# Substitutions in a nanobody designed against a Desulfovibrionales HPt domain

The target is an HPt domain-containing protein from Desulfovibrionales.

Target sequence: MLGLFETQARERMVQLKAAQAAWDVTAARLCLHSLVNISGAVHAYGMSEQTKALGDAVKNDDRDMAGQLLEALEREVDLVLRQVVVLLAALAKDPASVWDAVLPD

Starting nanobody, numbered sequentially along the chain: QVQLVESGGGLVQPRGSLRLSCAASGFTDDIVAISWYRQAPGKEREMVSTILFRLSMKNYSDSVKGRFTISRDNAKNTVYLHMNSLKPEDTAVYYCNAFTEDGNPWGQGTQVTVSS

Backbone model:
């Protein structure tokens, strides 16, 4: 799951950046839908919320806000991917370790 | 660079409670995880608990599960280790360690002593 997340997240971010540069709203919304789903599956709630906010800006045709939110999302995705590396290394060292979700409140 | 400062250690009676703090400063937005480790005299440093910042997950070593709770201040710069039902075996220097882009800095450590 985590290895698939990394591949999918990197691919979708490349596609999203291209779609936003061209202001291809249909392509951007497809990428954002995928990013919401994969971020939720790994409990990356900060990434999921930023992705939803960007989706709203795209839906509302707010290009300036969408540009700002894309920059923030790109940074958050990079930090999530660094976190995935940490978790994969920990699981390789102790495959029996149990990781519990931290609820967002 | 990220700097970590532990605090909250001290002398406590068995079955007592203590809260350790790990305060981060510097380029803290790049922190992706913080772990608590401990080292008792003559023993190797061991992981106690880890909290992930981006994947919203945490874990505990078997020896502290059910007794210790790791948490993070929503303002982001401090991680806590809430230690309950303390035992003499918990006596150690407790260190926090951050996982960042630029490295994995350690704090100076804080001594926890549980009287026998």

All structures and binding outcomes described here are computed predictions, not measurements.

## 1. L52F, L55Y and E101I

The starting design is the first reference, the best design so far against which a candidate is judged. Its CDR2 residue Leu52 packs against target Gln83, Leu87 and Trp99, and Leu55 against target Val42, Gln83, Val84 and Leu87. In CDR3, Glu101 forms a salt bridge with target Arg82.

When L52F, L55Y and E101I are introduced, the predicted complex is far weaker. No reliable pose emerges. Crowding by two aromatic rings and loss of the charge pair are both plausible causes.

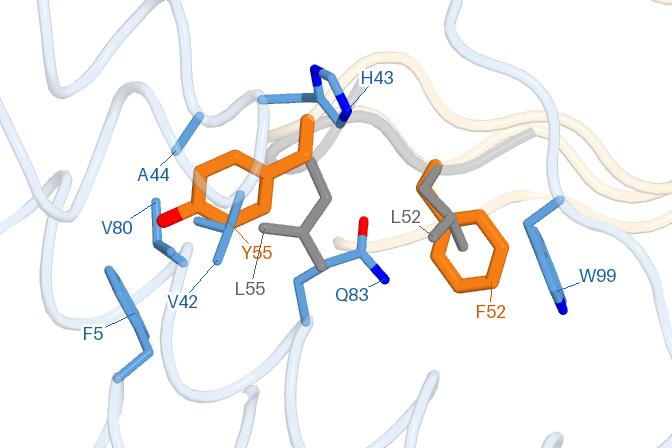
L55Y and L52F overlaid on the earlier pose near target Val42, Gln83 and Trp99, with old side chains gray, new ones orange and target residues blue. Throughout, dashed lines are the polar contacts of just the one model drawn; the discussion ignores those that don't recur across predictions.

## 2. V32L and N59R

Val32, in CDR1, lies against target Leu79 and Gln83 and makes a backbone hydrogen bond to the latter. Asn59, in CDR2, rests on target Trp99.

Predicted binding strength for the V32L/N59R variant is higher than for the reference, which it replaces. Leu32 keeps both packing partners without the hydrogen bond, Arg59 stays on Trp99, and binder Lys58 gains contact with target Asp100. Longer side chains may cover these surfaces better, although neither substitution can be credited alone.

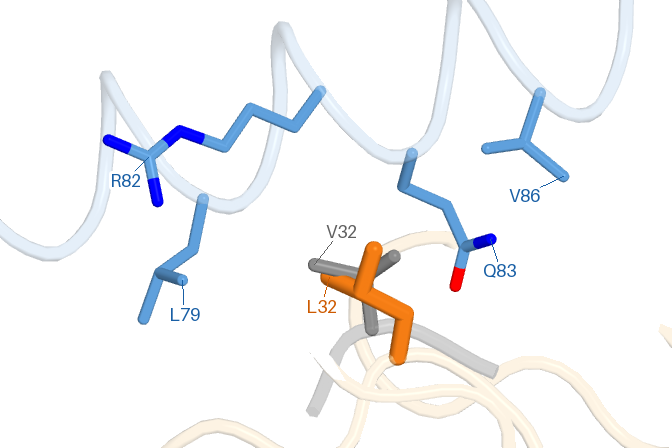
V32L beside target Leu79, Arg82, Gln83 and Val86.

## 3. L32I, L52A and S56I

Binder Leu32 touches target Leu79 and Gln83, while Leu52 spans target Gln83, Leu87 and Trp99. Ser56, in CDR2, packs against target His43 and Tyr45 and hydrogen-bonds to the backbones of His43 and Val102.

With L32I, L52A and S56I in the binder, expected affinity falls sharply. The candidate has no dependable placement. Isoleucine cannot supply serine's hydroxyl and alanine covers less surface than leucine, so several losses may combine.

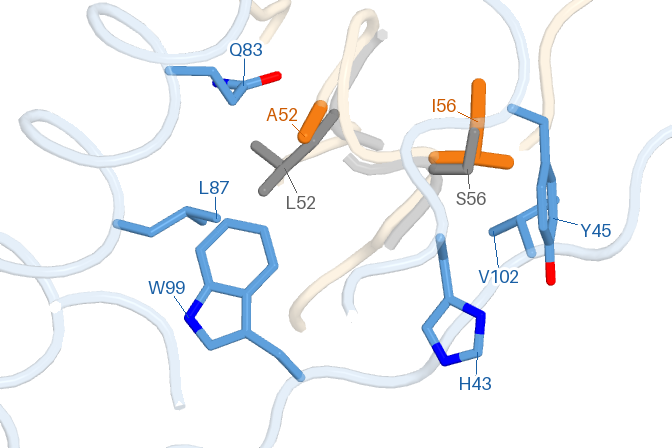
S56I and L52A near target His43, Tyr45, Leu87 and Trp99.

## 4. L32I

Here L32I stands alone, replacing the binder leucine that lies on the helix carrying target Leu79 and Gln83.

When it is introduced, the modelled complex is weaker. Ile32 keeps Gln83 but loses Leu79. Both side chains are equally large, so shape is the likely cause: branching closer to the backbone may shorten the reach in this pose.

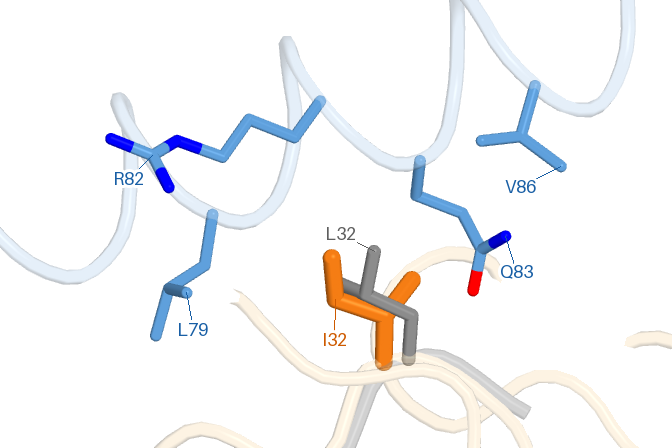
L32I beside target Leu79, Arg82, Gln83 and Val86.

## 5. L52P and R54S

Binder Leu52 contacts target Gln83, Leu87 and Trp99. Nearby Arg54 forms a salt bridge with target Glu76, lies along Leu79, Val80 and Gln83, and hydrogen-bonds to Gln83 through its backbone.

The L52P/R54S variant is predicted to bind far less strongly than the reference. Its position on the target is unresolved. Serine has neither arginine's charge nor its long nonpolar stem, and proline may distort CDR2.

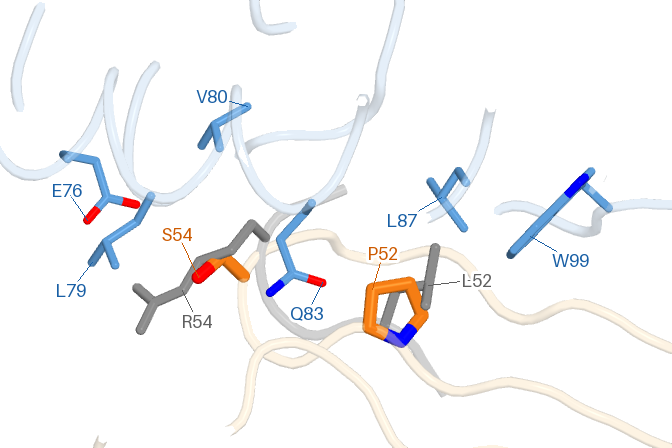
R54S and L52P near target Glu76, Val80, Gln83 and Trp99.

## 6. L32I, L52I and S56F

Both binder leucines touch target Gln83, with Leu32 also reaching Leu79 and Leu52 reaching Leu87 and Trp99. Binder Ser56 hydrogen-bonds to the target backbone at His43 and Val102.

Putting L32I, L52I and S56F into the binder greatly lowers predicted affinity. No convincing pose is found. L32I is already unfavorable alone, and a phenyl ring may fit poorly where a small polar residue meets the target backbone.

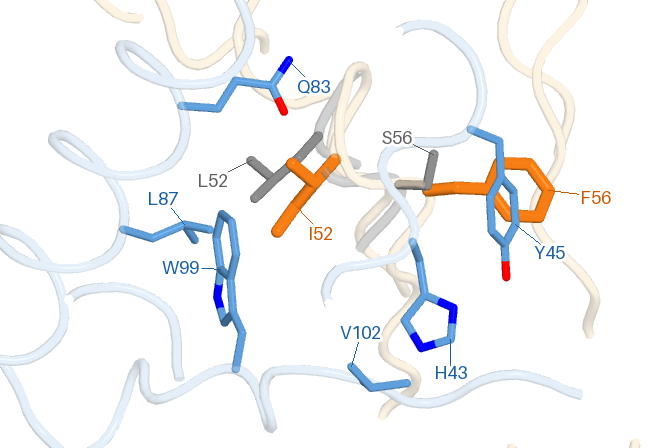
S56F and L52I near target His43, Tyr45, Trp99 and Val102.

## 7. F99L

Binder Phe99, in CDR3, packs against target Val86, on the same helix as Gln83.

When F99L is introduced, the predicted complex is tighter, and this candidate becomes the reference. Leu99 retains the Val86 contact. The contacts do not explain the gain, though a smaller, more flexible hydrophobic side chain may settle more easily against the helix.

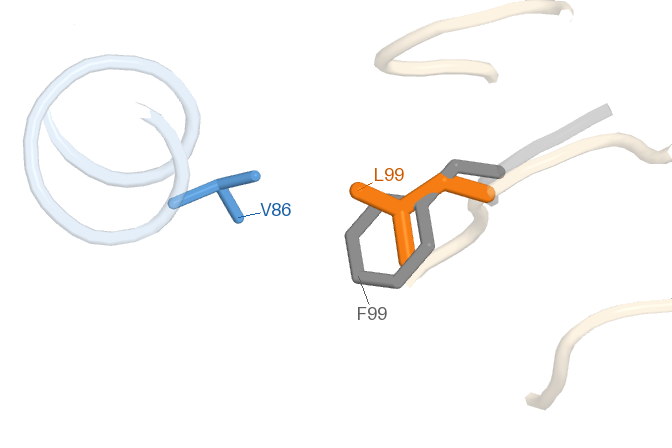
F99L beside target Val86.

## 8. L52G, M57K and R59N

Leu52, Met57 and Arg59, all in the binder's CDR2, share target Trp99 as a packing partner. Leu52 also touches target Gln83 and Leu87.

Computed binding strength for the L52G/M57K/R59N variant is far below that of the reference. There is no trustworthy pose to inspect. Altering three neighbors of the tryptophan at once may leave it poorly covered.

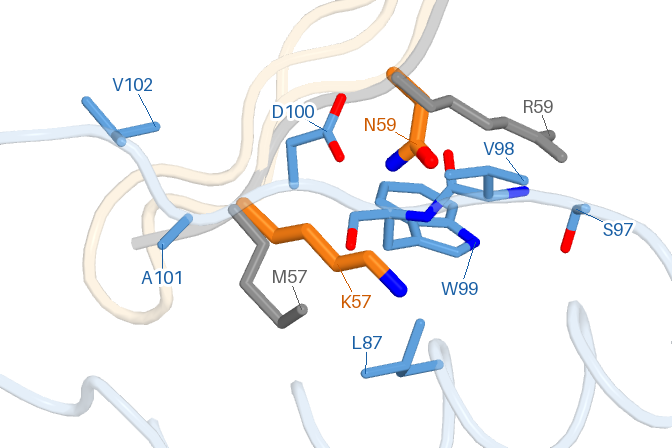
M57K and R59N overlaid on the earlier pose near target Trp99, Asp100 and Val102.

## 9. L32V and M57K

In the current reference, binder Leu32 touches target Leu79, Arg82 and Gln83, and binder Met57 lies on target Trp99.

With L32V and M57K in the binder, predicted affinity drops steeply. The candidate adopts no well-defined binding position. In the reference's arrangement, lysine would bring a charge to a hydrophobic contact while valine shortens CDR1's reach, which could account for the loss.

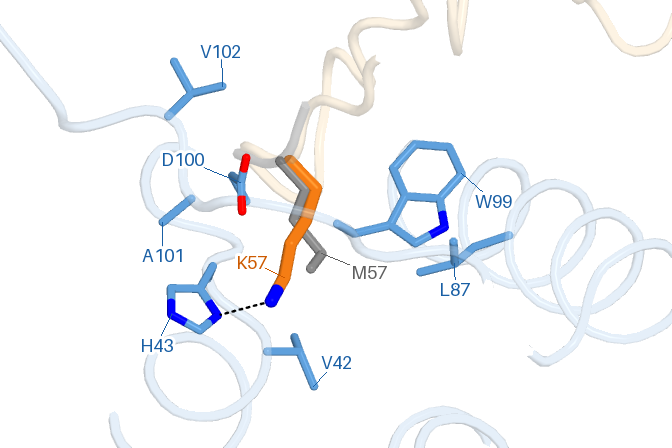
M57K near target His43, Leu87, Trp99 and Val102.

## 10. L32P and R59T

These substitutions replace binder Leu32, which lies on target Leu79, Arg82 and Gln83, and binder Arg59, which lies on target Trp99.

When L32P and R59T are introduced, the modelled complex is much weaker. Pro32 makes a backbone hydrogen bond to Gln83 but loses leucine's packing. Thr59 stays on Trp99 and hydrogen-bonds to the backbone of target Val98, while the backbones of binder Arg54 and Leu55 bond to Gln83. These additions apparently cannot offset the lost packing or a stiffened CDR1.

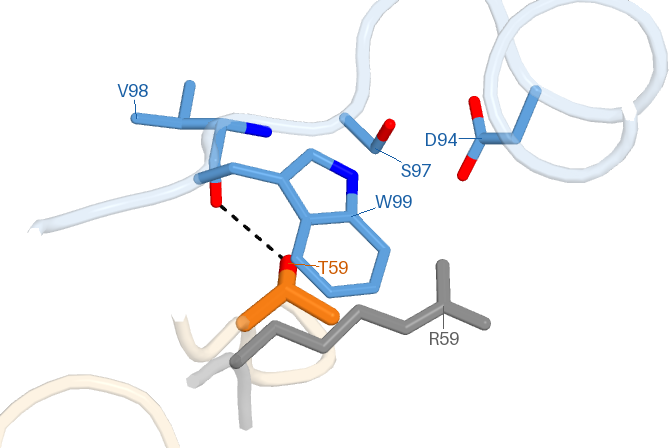
R59T near target Ser97, Val98 and Trp99.

## 11. L32V, L52G and M57K

Binder Leu32 contacts target Leu79, Arg82 and Gln83. Leu52 packs against target Gln83, Leu87 and Trp99, and Met57 also rests on that tryptophan.

Predicted binding strength for the L32V/L52G/M57K variant exceeds that of the reference, and all three substitutions are carried forward. The pose shifts. Val32 lies on target Gln83 and Val86, and Gly52 only grazes target Val102. Lys57 packs against target His43 and Val102, hydrogen-bonds to the Leu103 backbone and forms a salt bridge with Asp105.

In CDR1, Ala33 and Ser35 now meet target Trp99, and the Ile31 backbone bonds to target Gln83. Binder Leu55 gives up target Gln83 and Leu87, and binder Ile51 leaves Val102.

Only L52G separates this candidate from candidate 9, so glycine is decisive in this background. Removing the side chain probably lets the binder reseat, bringing lysine to an acidic partner. Candidate 8 shows that L52G and M57K do not suffice alongside Leu32 and Asn59.

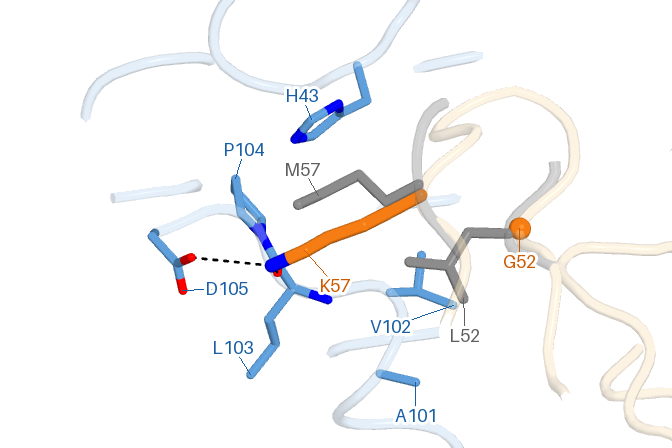
M57K and L52G near target His43, Val102, Leu103 and Asp105, with the old binder overlaid on the new pose.

## 12. A33K and S35R

Ala33 and Ser35 are small CDR1 residues that both lie against target Trp99.

Putting A33K and S35R into the binder lowers expected affinity. Both new residues form salt bridges with target Asp100, and Lys33 hydrogen-bonds to the Trp99 backbone, but neither packs on the tryptophan. Binder Val32, Met47 and Leu55 gain contacts, while framework residues Tyr37 and Met47 leave target Val98 and binder Thr50 leaves target Ala101. The added charge pairs seem a poor exchange for close packing, perhaps because binder Arg59 already pairs with Asp100 in the reference.

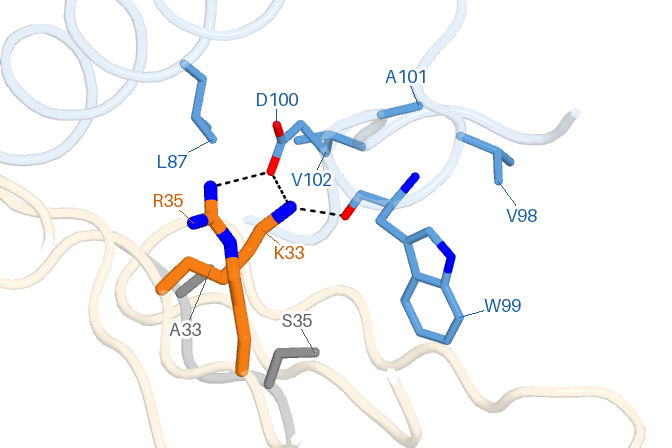
A33K and S35R near target Val98, Trp99 and Asp100.

## 13. R54L and R59V

Binder Arg54 pairs with target Glu76 and runs along Leu79, Val80 and Gln83. Binder Arg59 pairs with target Asp100 and also touches Ala101.

When R54L and R59V are introduced, the predicted complex is far weaker. No credible pose remains. Neither hydrophobic replacement can form a salt bridge, so CDR2 probably loses two anchors together.

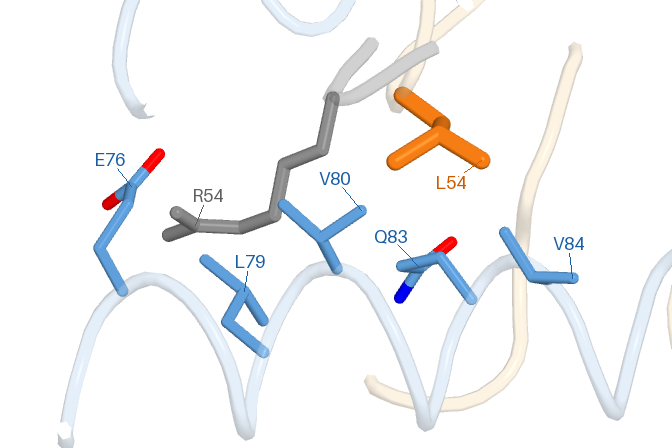
R54L near target Glu76, Leu79, Val80 and Gln83.

## 14. A33M, T50W and K57I

Binder Ala33 and Thr50 both touch target Trp99, with Thr50 also reaching Ala101. Binder Lys57 lies on target His43 and Val102 and bonds to Leu103 and Asp105.

Modelled binding strength for the A33M/T50W/K57I variant is much lower than for the reference. The binder cannot be placed with confidence. Methionine and tryptophan may crowd target Trp99, and isoleucine cannot make lysine's polar bonds.

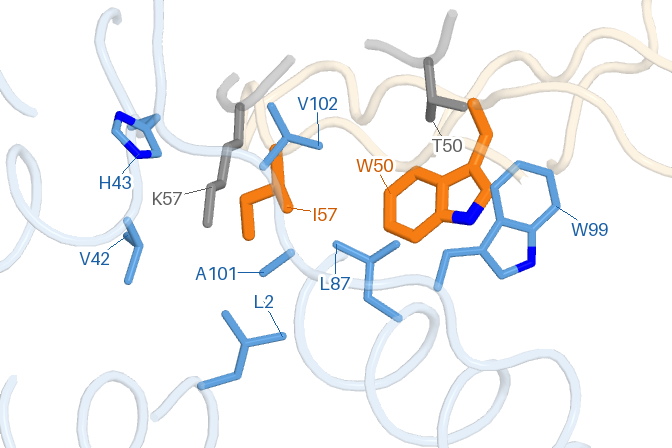
K57I and T50W near target His43, Trp99, Ala101 and Val102.

## 15. T50S, G52S and T100P

Binder Thr50 packs against target Trp99 and Ala101. Gly52 has only a marginal contact with target Val102, as does CDR3 residue Thr100 with target Val86.

With T50S, G52S and T100P in the binder, predicted affinity falls markedly. Pro100 packs against Val86, but neither serine keeps a stable contact. Binder Ile31 loses its bond to target Gln83, and Met47 and Leu55 lose target Val98 and Val42, respectively. Removing threonine's methyl group, filling the space at glycine or stiffening CDR3 could each unsettle the fit.

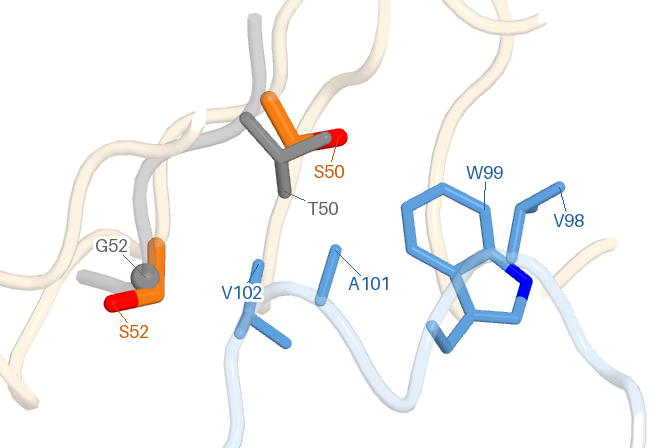
T50S and G52S near target Trp99, Ala101 and Val102.

## 16. D30S, R54F and R59N

Asp30, in the binder's CDR1, just brushes target Arg82. Binder Arg54 and Arg59 form salt bridges with target Glu76 and Asp100, respectively.

When D30S, R54F and R59N are introduced, the computed complex is far weaker. Ser30 grazes target Gln83, Phe54 keeps the packing on target Leu79, Val80 and Gln83, and Asn59 touches only target Ala101. Both salt bridges disappear. The backbone bond to Gln83 is lost at binder position 54 and gained at Asp29, while binder Thr50 and Leu55 lose packing. As in candidate 13, the result suggests that the arginines' charges matter, without separating their contributions.

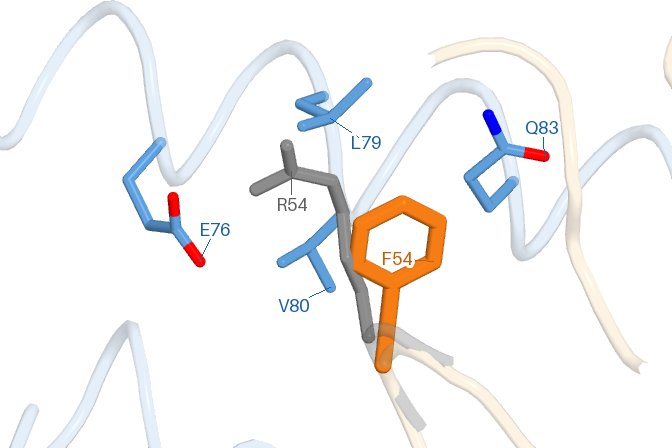
R54F near target Glu76, Leu79, Val80 and Gln83.

## The preferred design

Candidate 11 is the best overall, with a confidently modelled interface and far stronger predicted binding than the starting design. It carries L52G, M57K, N59R and F99L, with position 32 restored to valine.

Final sequence: QVQLVESGGGLVQPRGSLRLSCAASGFTDDIVAISWYRQAPGKEREMVSTIGFRLSKKRYSDSVKGRFTISRDNAKNTVYLHMNSLKPEDTAVYYCNALTEDGNPWGQGTQVTVSS

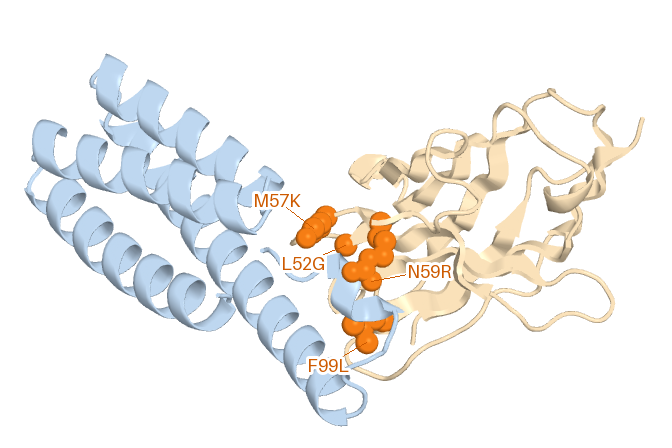
The final complex, with the target pale blue, the binder pale orange and side chains that differ from the start shown as orange spheres.

## What the target asks of a binder

The predictions favor long, positively charged CDR2 side chains, with Arg54 facing target Glu76, Lys57 facing Asp105 and Arg59 facing Asp100. Binder Glu101 supplies the opposite charge for target Arg82.

Elsewhere, the favored hydrophobic residues are of moderate size. Binder Leu55 covers target Val42, Val84 and Val102, Val32 meets target Gln83 and Val86, and Leu99, preferred over phenylalanine, covers target Val86, Leu87, Ala90 and Trp99. Small residues at binder positions 33, 35 and 50 accommodate that tryptophan, while framework Tyr37 and Met47 lie on target Val98. Binder Ser56 meets the target's His43 backbone and Tyr45. Glycine at binder position 52 appears to permit this arrangement, but is favored only together with Val32, Lys57 and Arg59.

The predictions disfavor candidates that add bulk around target Trp99 or at binder positions 55 and 56, introduce proline into the loops, or remove the salt bridges. Most of this evidence comes from combined substitutions, so it applies more firmly to the combinations than to any single residue.